# A minibinder for ribosome-binding factor A

A tyrosine stands out on a helix near the end of bacterial ribosome-binding factor A. The site around it takes in a strand edge, another helix and an acidic tail, and a 94-residue minibinder is modelled across them. All structures and outcomes here are computed predictions, not measurements.

Target: MGRASEKRMARVSSLIQRTLSELISDELSDPRIGIFSITGVQMSPDLSYADISVAAVGGSESSAGCADVLNSASPLLRNRLRDATDLRIVPRLRFVADRGLDYSDEINKLLADLPEPGDDAGEEGPDD

Starting binder: QPPPFSYKLEGMNAEEAFNEIKRRVREAGKRFGEKKRAEAKIKKLEKRFAKQKGDKKVFVYVNLGAKPPDEITFEEILKVLTLLFLKMLRRLNQ

Modelled complex:
């Protein structure tokens, strides 16, 4: 591919990532999705499909479950993406688990050793 | 319209992005009566953030999932904001 095609691919991937993140927040209410992030968008060379990598809190199994739910909503999300962008060709969406990212351990480390619940000074309620 | 269940940083440099994360941690602390835990969390994040600088702008999105707003706990909000923080750091260092 030429350099101009690579720049277009990068712009389309970034647009899809930002737009999908907002659409998923607005359109889906399935509790199986959980806490997750889109970690990458890989476009096919002809722009006919996009592989959307997701990483969920809870590791690889949670990411796979998240991807499954998102894939079930893929036609809806594609239609919303068509409406939310000016893309001439709107790709089919395939969500895949990002098995190389697992934030769970680092999140748990950063949450460790917090003070006991409910001990705010100056709030209404019992002093702990 | 469904309730918001995502957090985002859009077009922010390192200082702006971290200040926004701190603001949201404090908001959660106030909302749930957990100010001491919120400030303790902020101190941990400040230690981790301490060496970041520069004008690079970040775009980071984290989705909380489909939960009614009244079922979201302080701990879940901290997990989301911690993920937002870690993704911010990754983008700043790329």
């Amino acid at each position: 591919m030429g350099r101009a095609s690579e720049k277009r691919m990068a712009r389309v991937s970034s647009l899809i990532q930002r737009t999908l993140s907002e659409l998923i927040s607005d359109e889906l209410s399935d509790p199986r999705i959980g806490i997750f992030s889109i970690t990458g968008v890989q476009m096919s060379p002809d722009l006919s499909y996009a592989d959307i990598s997701v990483a969920a809190v809870g590791g690889s199994e949670s990411s796979a479950g998240c991807a499954d739910v998102l894939n079930s909503a893929s036609p809806l999300l594609r239609n919303r993406l068509r409406d939310a962008t000016d893309l001439r060709i709107v790709p089919r969406l395939r969500f895949v688990a990002d098995r190389g990212l697992d934030y769970s351990d680092e999140i748990n480390k950063l949450l460790a050793d917090l003070p006991e619940p409910g001990d705010d000074a100056g709030e209404e309620g019992p002093d702990d | 319209q469904p309730p918001p269940f995502s957090y985002k940083l859009e077009g922010m440099n390192a200082e702006e992005a971290f200040n926004e994360i701190k603001r949201r941690v404090r908001e959660a602390g106030k909302r749930f009566g957990e100010k001491k835990r919120a400030e303790a969390k902020i101190k941990k994040l400040e230690k981790r953030f301490a060496k970041q600088k520069g004008d690079k702008k970040v775009f980071v999105y984290v989705n909380l999932g489909a939960k009614p707003p009244d079922e979201i706990t302080f701990e879940e909000i901290l997990k989301v904001l911690t993920l937002l923080f870690l993704k911010m750091l990754r983008r700043l260092n790329q």

Each trial mutates the template, the best binder so far. Target residues are marked as such; all others belong to the binder.

## The strand edge and the helix face

Trial 1. Tyr61 lies against target Arg18 and makes a backbone hydrogen bond to target Ser37, while Leu78 meets target Leu111. Suppose Y61N and L78V are introduced. What happens to predicted binding?

Result: It probably weakens. The variant has no reliable modelled placement. Both side chains shrink, so lost packing is plausible at either position.

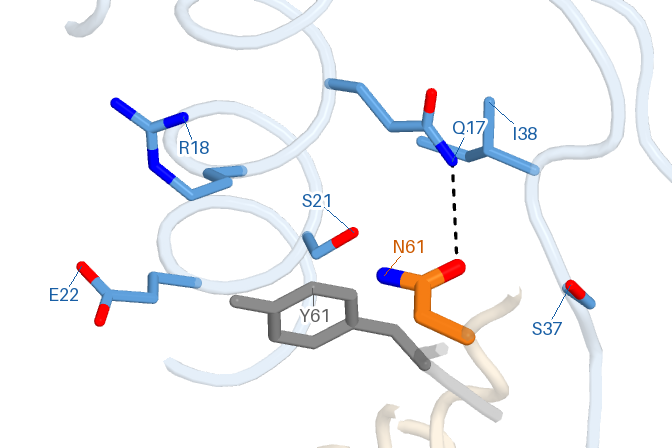
Y61N near target Arg18 and Ser37, with the old side chain gray, the new one orange and target residues blue. Each close-up shows one of several predicted models, with close polar atoms joined by dashes; some don't hold up in repeat predictions, and the text doesn't count them.

Trial 2. Val62 grazes target Ile35 and Phe36, and Leu83 rests on target Tyr103 and Ile107. Claim: V62Y with L83M improves predicted binding. Agree or disagree?

Result: Disagree; it is predicted to bind worse. No dependable pose emerges. Tyrosine may crowd the strand, but its effect cannot be separated from methionine's.

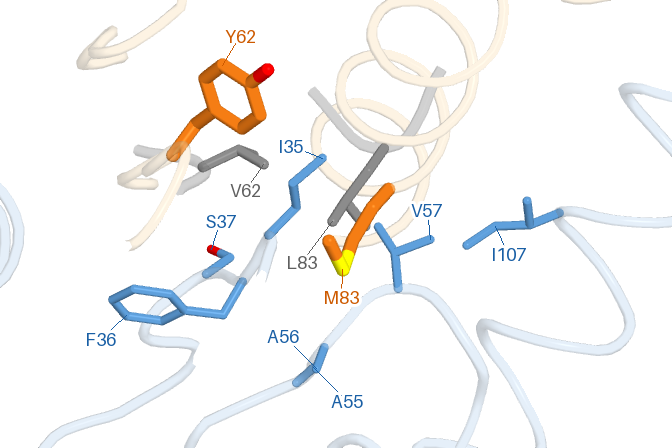
V62Y and L83M with target Ile35, Phe36 and Ile107.

## The acidic tail and the neighbouring helix

Trial 3. Loop residue Glu34 touches target Pro117, hydrogen-bonds with target Gly118 and Asp120, and sits near like-charged target Asp119. Is E34D a stronger binder in the model?

Result: No, equivalent. The shorter Asp34 only brushes target Pro117, suggesting that the lost hydrogen bonds contribute little.

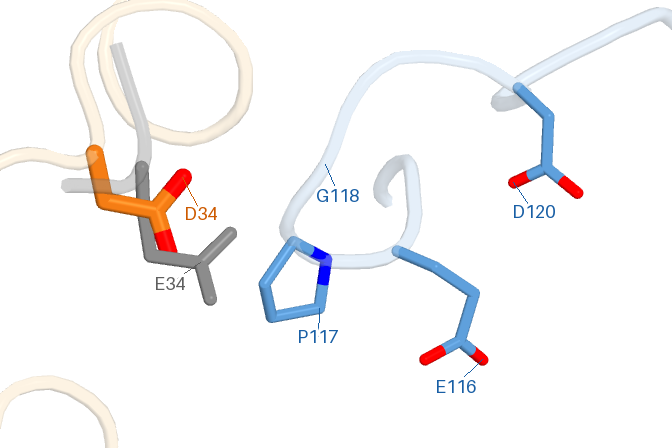
E34D beside target Pro117, Gly118 and Asp120.

Trial 4. Glu10 has no stable contact, Arg48 forms a salt bridge with target Glu106, and Val62 skims the target strand. How would E10H, R48I and V62L affect predicted binding?

Result: It would probably weaken. The pose is uncertain. Isoleucine cannot keep the salt bridge, though extra bulk at 62 could also matter.

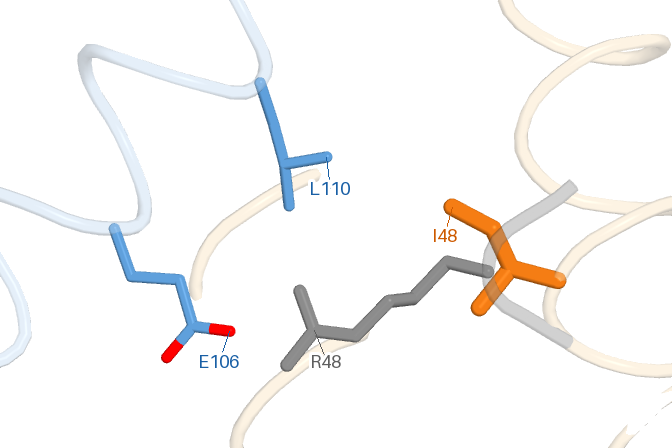
R48I near target Glu106 and Leu110, with the variant laid onto the earlier design's pose.

Trial 5. Arg37 and Ala40 meet target Pro115, while Leu86 lies among target Tyr103, Glu106, Ile107 and Leu110. Claim: R37Q, A40S and L86K improve predicted binding. Agree or disagree?

Result: Disagree; modelled binding is worse. No convincing placement is found. Putting lysine's charge into a largely nonpolar patch is one possible cause.

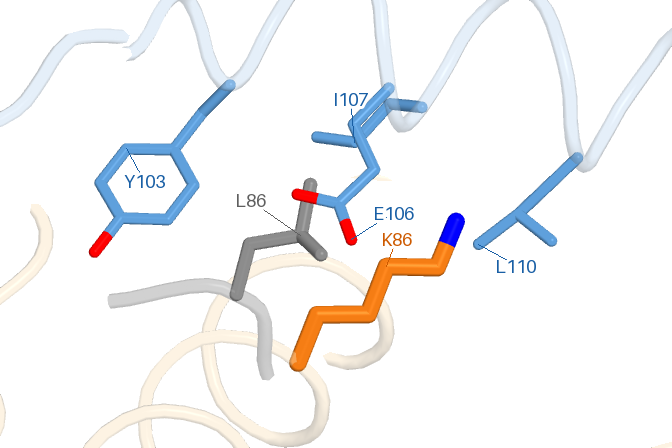
L86K among target Tyr103, Glu106, Ile107 and Leu110.

Trial 6. Glu34 contacts the target's tail, Tyr61 its Arg18, and Leu83 its Tyr103 and Ile107. Is the E34W, Y61V, L83V variant predicted to bind more strongly?

Result: No, about equally. Trp34 rests on target Pro117, Val83 keeps leucine's partners, and Val61 meets target Ser21. The backbone bond to target Ser37 survives, perhaps explaining why the ring at 61 can go.

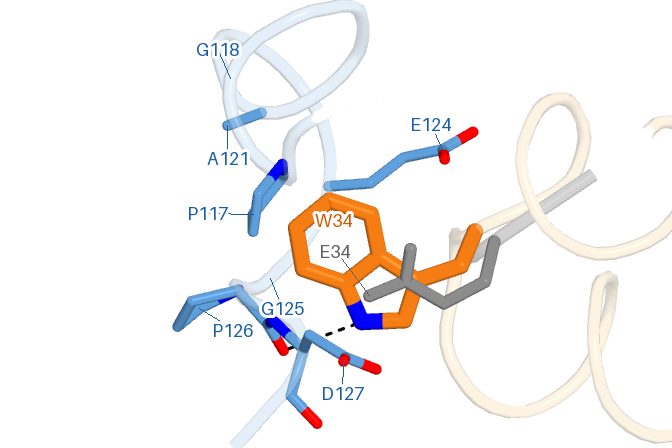
E34W near target Pro117 and Gly118.

Trial 7. Pro2 has no lasting contact, while Leu83 and Arg90 both touch target Tyr103. Suppose P2E, L83T and R90L are introduced. What happens to predicted binding?

Result: It likely weakens. The model cannot place this variant reliably. Threonine's hydroxyl may suit the nonpolar surroundings poorly, but that mutation is not isolated.

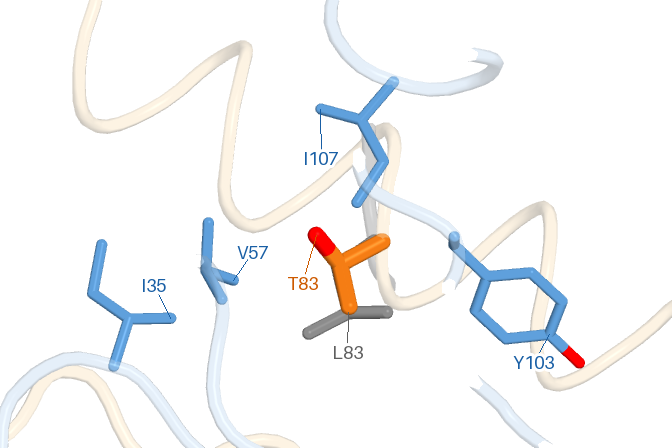
L83T with target Ile35, Val57, Tyr103 and Ile107.

## Where the target helix meets the tail

Trial 8. Lys44, on the binder's second helix, hydrogen-bonds to the backbone of target Lys109 and Ala112. Claim: K44Y is a better binder in the model. Agree or disagree?

Result: Disagree; it is about equal. Tyr44 leans on target Leu110, and this packing may offset the lost bonds.

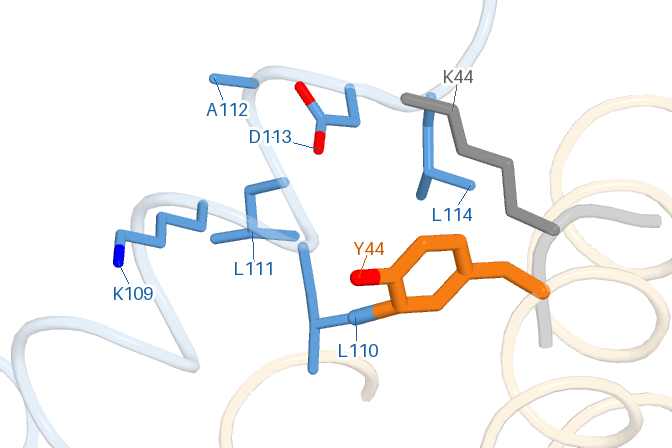
K44Y beside target Lys109, Leu110 and Ala112.

Trial 9. One turn away, Lys41 hydrogen-bonds to the backbone of target Leu110. Is K41L predicted to bind more strongly?

Result: Yes, far more strongly, and it becomes the template. Leu41 nestles against target Leu111 and Leu114, while Lys44 takes over the backbone bond. Leucine probably buries these nonpolar side chains better than a charged lysine can.

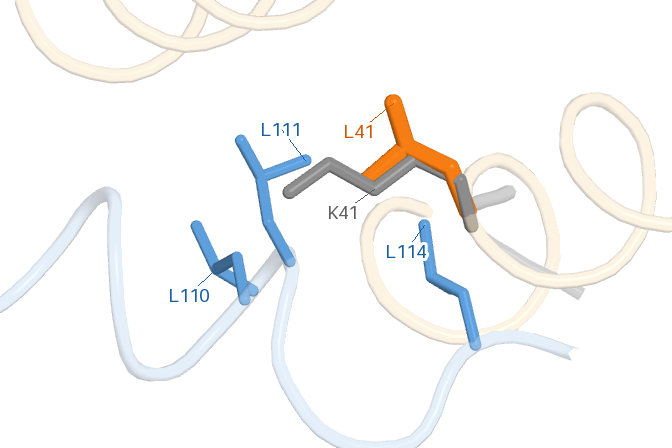
K41L with target Leu110, Leu111 and Leu114.

Trial 10. Arg37 lies along target Pro115 and Pro117, hydrogen-bonding to the former's backbone. What would R37F do to predicted binding?

Result: Probably very little, so the template stays. Phe37 contacts target Leu114 and Pro117, apparently an even exchange of a hydrogen bond for nonpolar contact.

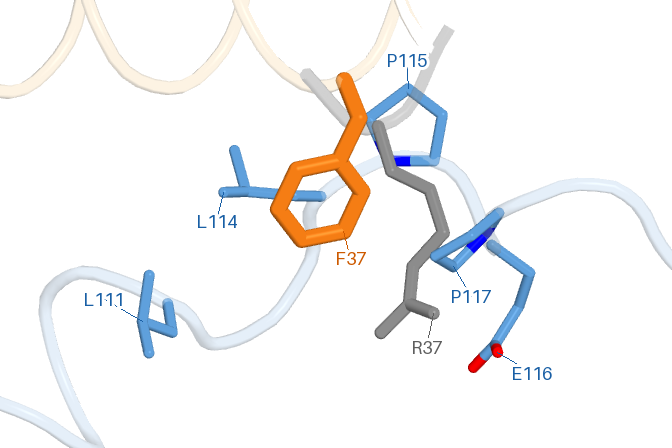
R37F near target Leu114, Pro115 and Pro117.

## Around the target strand

Trial 11. In this template, loop residue Phe5 has no steady partner, and Arg91 just reaches target Gln17. Claim: F5K with R91K improves predicted binding. Agree or disagree?

Result: Agree; it is predicted to bind better and becomes the template. Lys5 touches target Ser25 and hydrogen-bonds to its backbone, while Lys91 holds no contact. Ala66 gains a backbone bond to target Ile33 as Gly65 loses one to target Gly34. The new bonds may help, but neither mutation is tested alone.

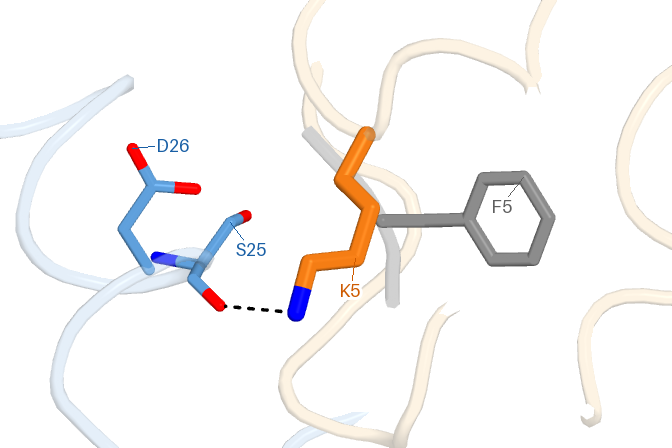
F5K beside target Ser25 and Asp26.

Trial 12. Arg37 meets the target's tail prolines. Ala66 tucks against a target loop, bonding backbone to backbone with its Asp30 and Ile33, and Lys79 touches target Ile35, Ile107 and Leu111. Is the R37M, A66D, K79F variant a stronger binder in the model?

Result: No, far weaker. Met37 meets target Leu114, and Phe79 target Val57 and Ile107. Asp66 hydrogen-bonds to target Ser29 but loses both backbone bonds. Its charge beside target Asp30 may add to the cost.

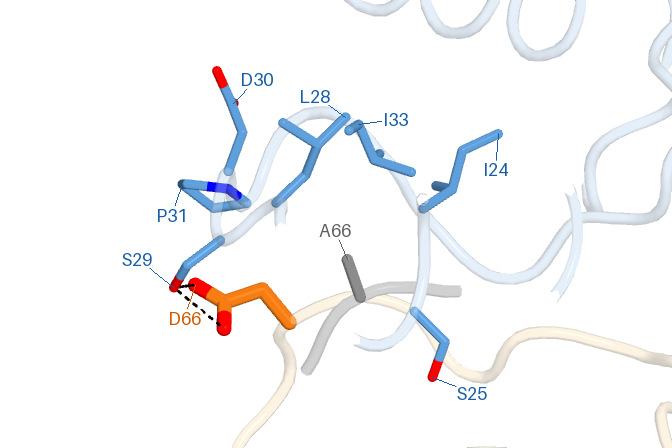
A66D with target Ser29, Asp30 and Ile33.

Trial 13. Lys36 skims the target's tail, Phe59 has no stable contact, and Lys87 lies against target Ser37 and Tyr103. Suppose K36T, F59N and K87I are introduced. What happens to predicted binding?

Result: It likely improves, and all three enter the template. Thr36 touches target Pro115 and hydrogen-bonds to target Asp120, while Asn59 grazes target Gln17. Ile87 packs against target Thr39 and Tyr103, and Arg90 gains a salt bridge to target Asp98. Either the tail bonds or the changes around Ile87 could account for the gain.

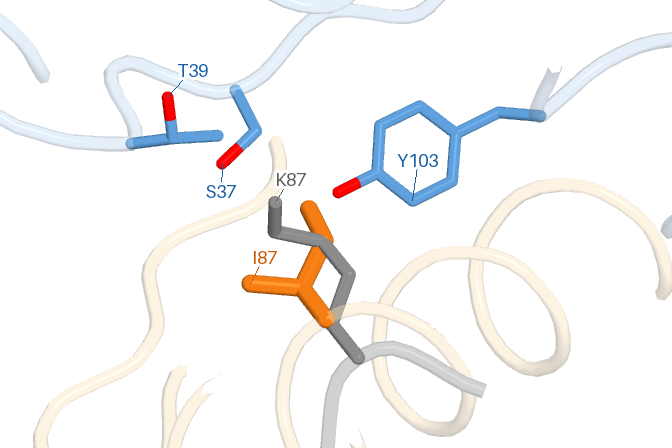
K87I among target Ser37, Thr39 and Tyr103.

Trial 14. Tyr61 covers target Gln17, Arg18 and Ser21; Asn63 touches target Ser25 and Phe36; Leu83 meets target Tyr103 and Ile107. Claim: Y61L, N63S and L83I improve predicted binding. Agree or disagree?

Result: Disagree; modelled binding is worse. The strand's backbone bonds persist, but Leu61 loses target Gln17 and Arg18, and Ser63 loses target Ser25. Ile83 trades target Tyr103 for target Ile35 and Val57. Altered packing may be responsible, though no single position can be blamed.

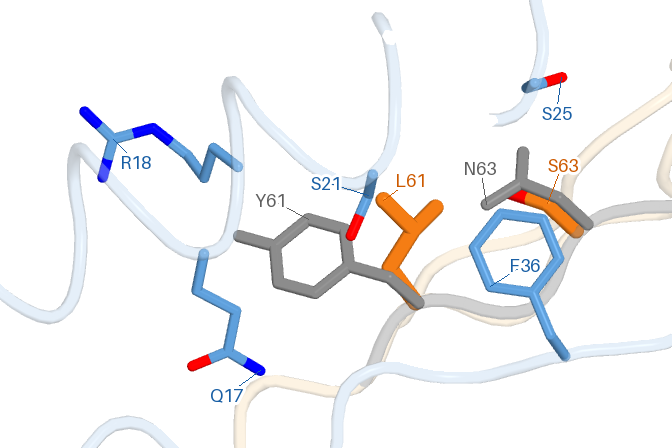
Y61L and N63S near target Arg18, Ser21, Ser25 and Phe36.

## The helix face and the tail

Trial 15. Leu41 contacts target Leu111 and Leu114, while Leu83 and Leu86 share target Tyr103. Is the L41K, L83R, L86M variant expected to bind more strongly?

Result: No, it is predicted to be far weaker. Lys41 returns to bonding with the backbone of target Leu110. Arg83 turns to target Val57 and forms a salt bridge with target Asp102, and Met86 meets target Glu106, Ile107 and Leu110. Reversing trial 9 probably explains much of the loss; leaving the target tyrosine may compound it.

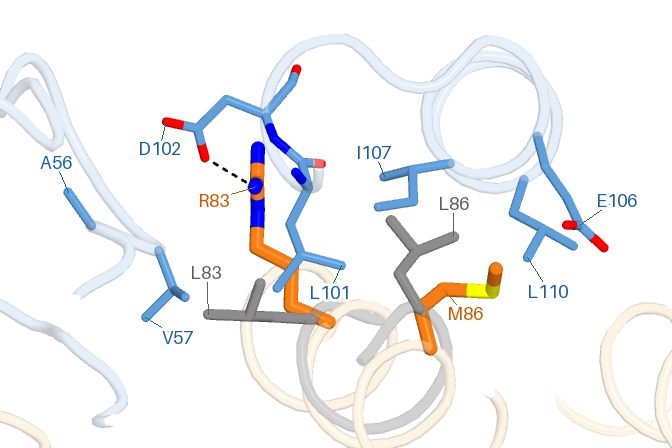
L83R and L86M with target Val57, Asp102, Ile107 and Leu110.

Trial 16. Glu34 touches target Pro117, Lys35 brushes target Asp120, and Asp55 has no regular partner. How would E34K, K35E and D55N affect predicted binding?

Result: Probably little, and the template stands. Lys34 and Asn55 hold no contact, while Glu35 sits near like-charged target Asp120. The tail may be flexible enough to tolerate these charge reversals.

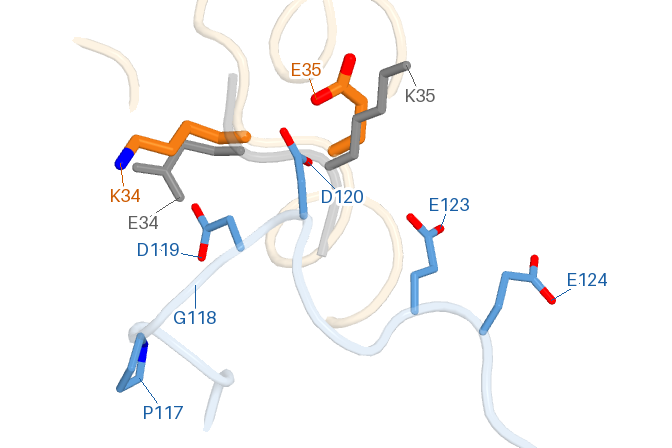
E34K and K35E beside target Pro117, Asp119 and Asp120.

## The paired strands and the binder's second helix

Trial 17. Leu45 rests on target Leu110, and Val62 lightly touches target Ile35, Phe36 and Ser37. Claim: L45I with V62F improves predicted binding. Agree or disagree?

Result: Disagree; it is predicted to bind far worse. Ile45 keeps its partner. Phe62 presses on target Phe36 and Ser37, while Leu64 and Lys79 lose target Ile35. The ring may disturb the fit, consistent with the larger residues tried here in trials 2 and 4.

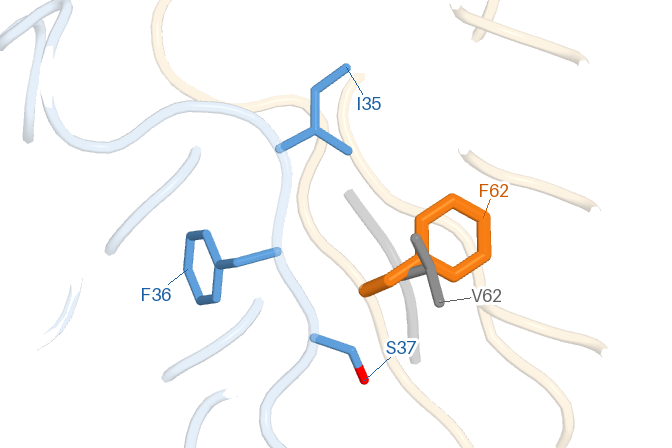
V62F with target Ile35, Phe36 and Ser37.

Trial 18. Lys44 touches and hydrogen-bonds to target Leu110, Asn59 grazes target Gln17, and Asn63 meets target Ser25 and Phe36. Is the K44L, N59S, N63V variant a stronger binder in the model?

Result: No, weaker. Leu44 keeps the packing without the bond, Ser59 has no steady contact, and Val63 retains its partners and adds target Ser21. Leu41 loses target Leu111, which may matter, as may removing asparagine's amide at 63.

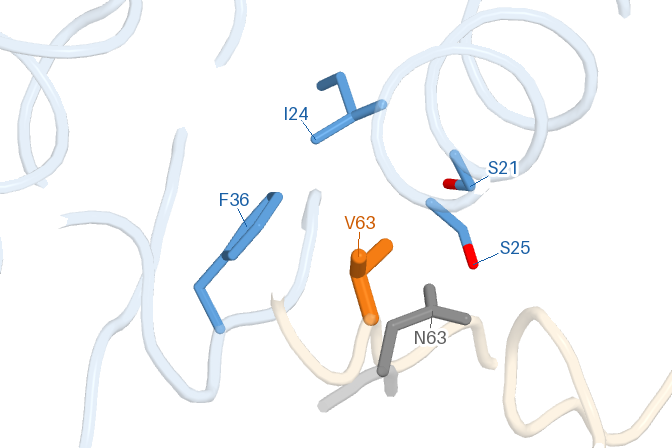
N63V near target Ser21, Ser25 and Phe36.

Trial 19. Leu45 touches target Leu110; Tyr61 covers target Gln17, Arg18 and Ser21; Leu64 meets target Ile35. Suppose L45V, Y61S and L64S are introduced. What happens to predicted binding?

Result: It probably changes little, so the template remains. All three lose most of their packing, though Ser61 keeps the backbone bond to target Ser37. The contacts do not explain why this costs so little.

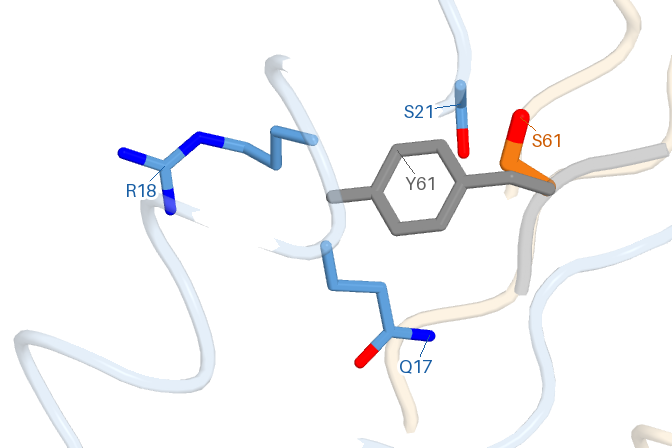
Y61S beside target Gln17, Arg18 and Ser21.

## The whole interface

The best design is the template from trial 13, carrying F5K, K36T, K41L, F59N, K87I and R91K. It is predicted to bind far better than the starting binder.

Final binder: QPPPKSYKLEGMNAEEAFNEIKRRVREAGKRFGEKTRAEALIKKLEKRFAKQKGDKKVNVYVNLGAKPPDEITFEEILKVLTLLFLIMLRKLNQ

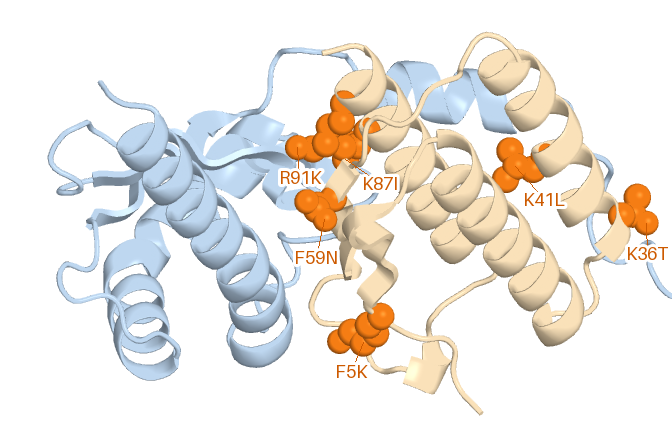
The final complex, with the target pale blue, the binder pale orange and side chains that differ from the start as orange spheres.

The predictions favor nonpolar cover for the target helix and the residues just beyond it. Leucine at 41, against target Leu111 and Leu114, has the clearest support. Leu83, Leu86 and Ile87 surround target Tyr103, flanked by salt bridges from Arg48 to target Glu106 and from Arg90 to target Asp98. Lys5 and Thr36 offer polar groups at the rim. Apart from 41, these positions are only mutated in combinations.

Along the strand, the predictions favor backbone pairing through 61, 63 and 65, with a compact valine at 62 and asparagine at 63. Side chains at 34, 37, 44 and 61 have some freedom. They argue against lysine at 41 and, less certainly, against bulk at 62, aspartate at 66, and polar or charged side chains at 83 and 86.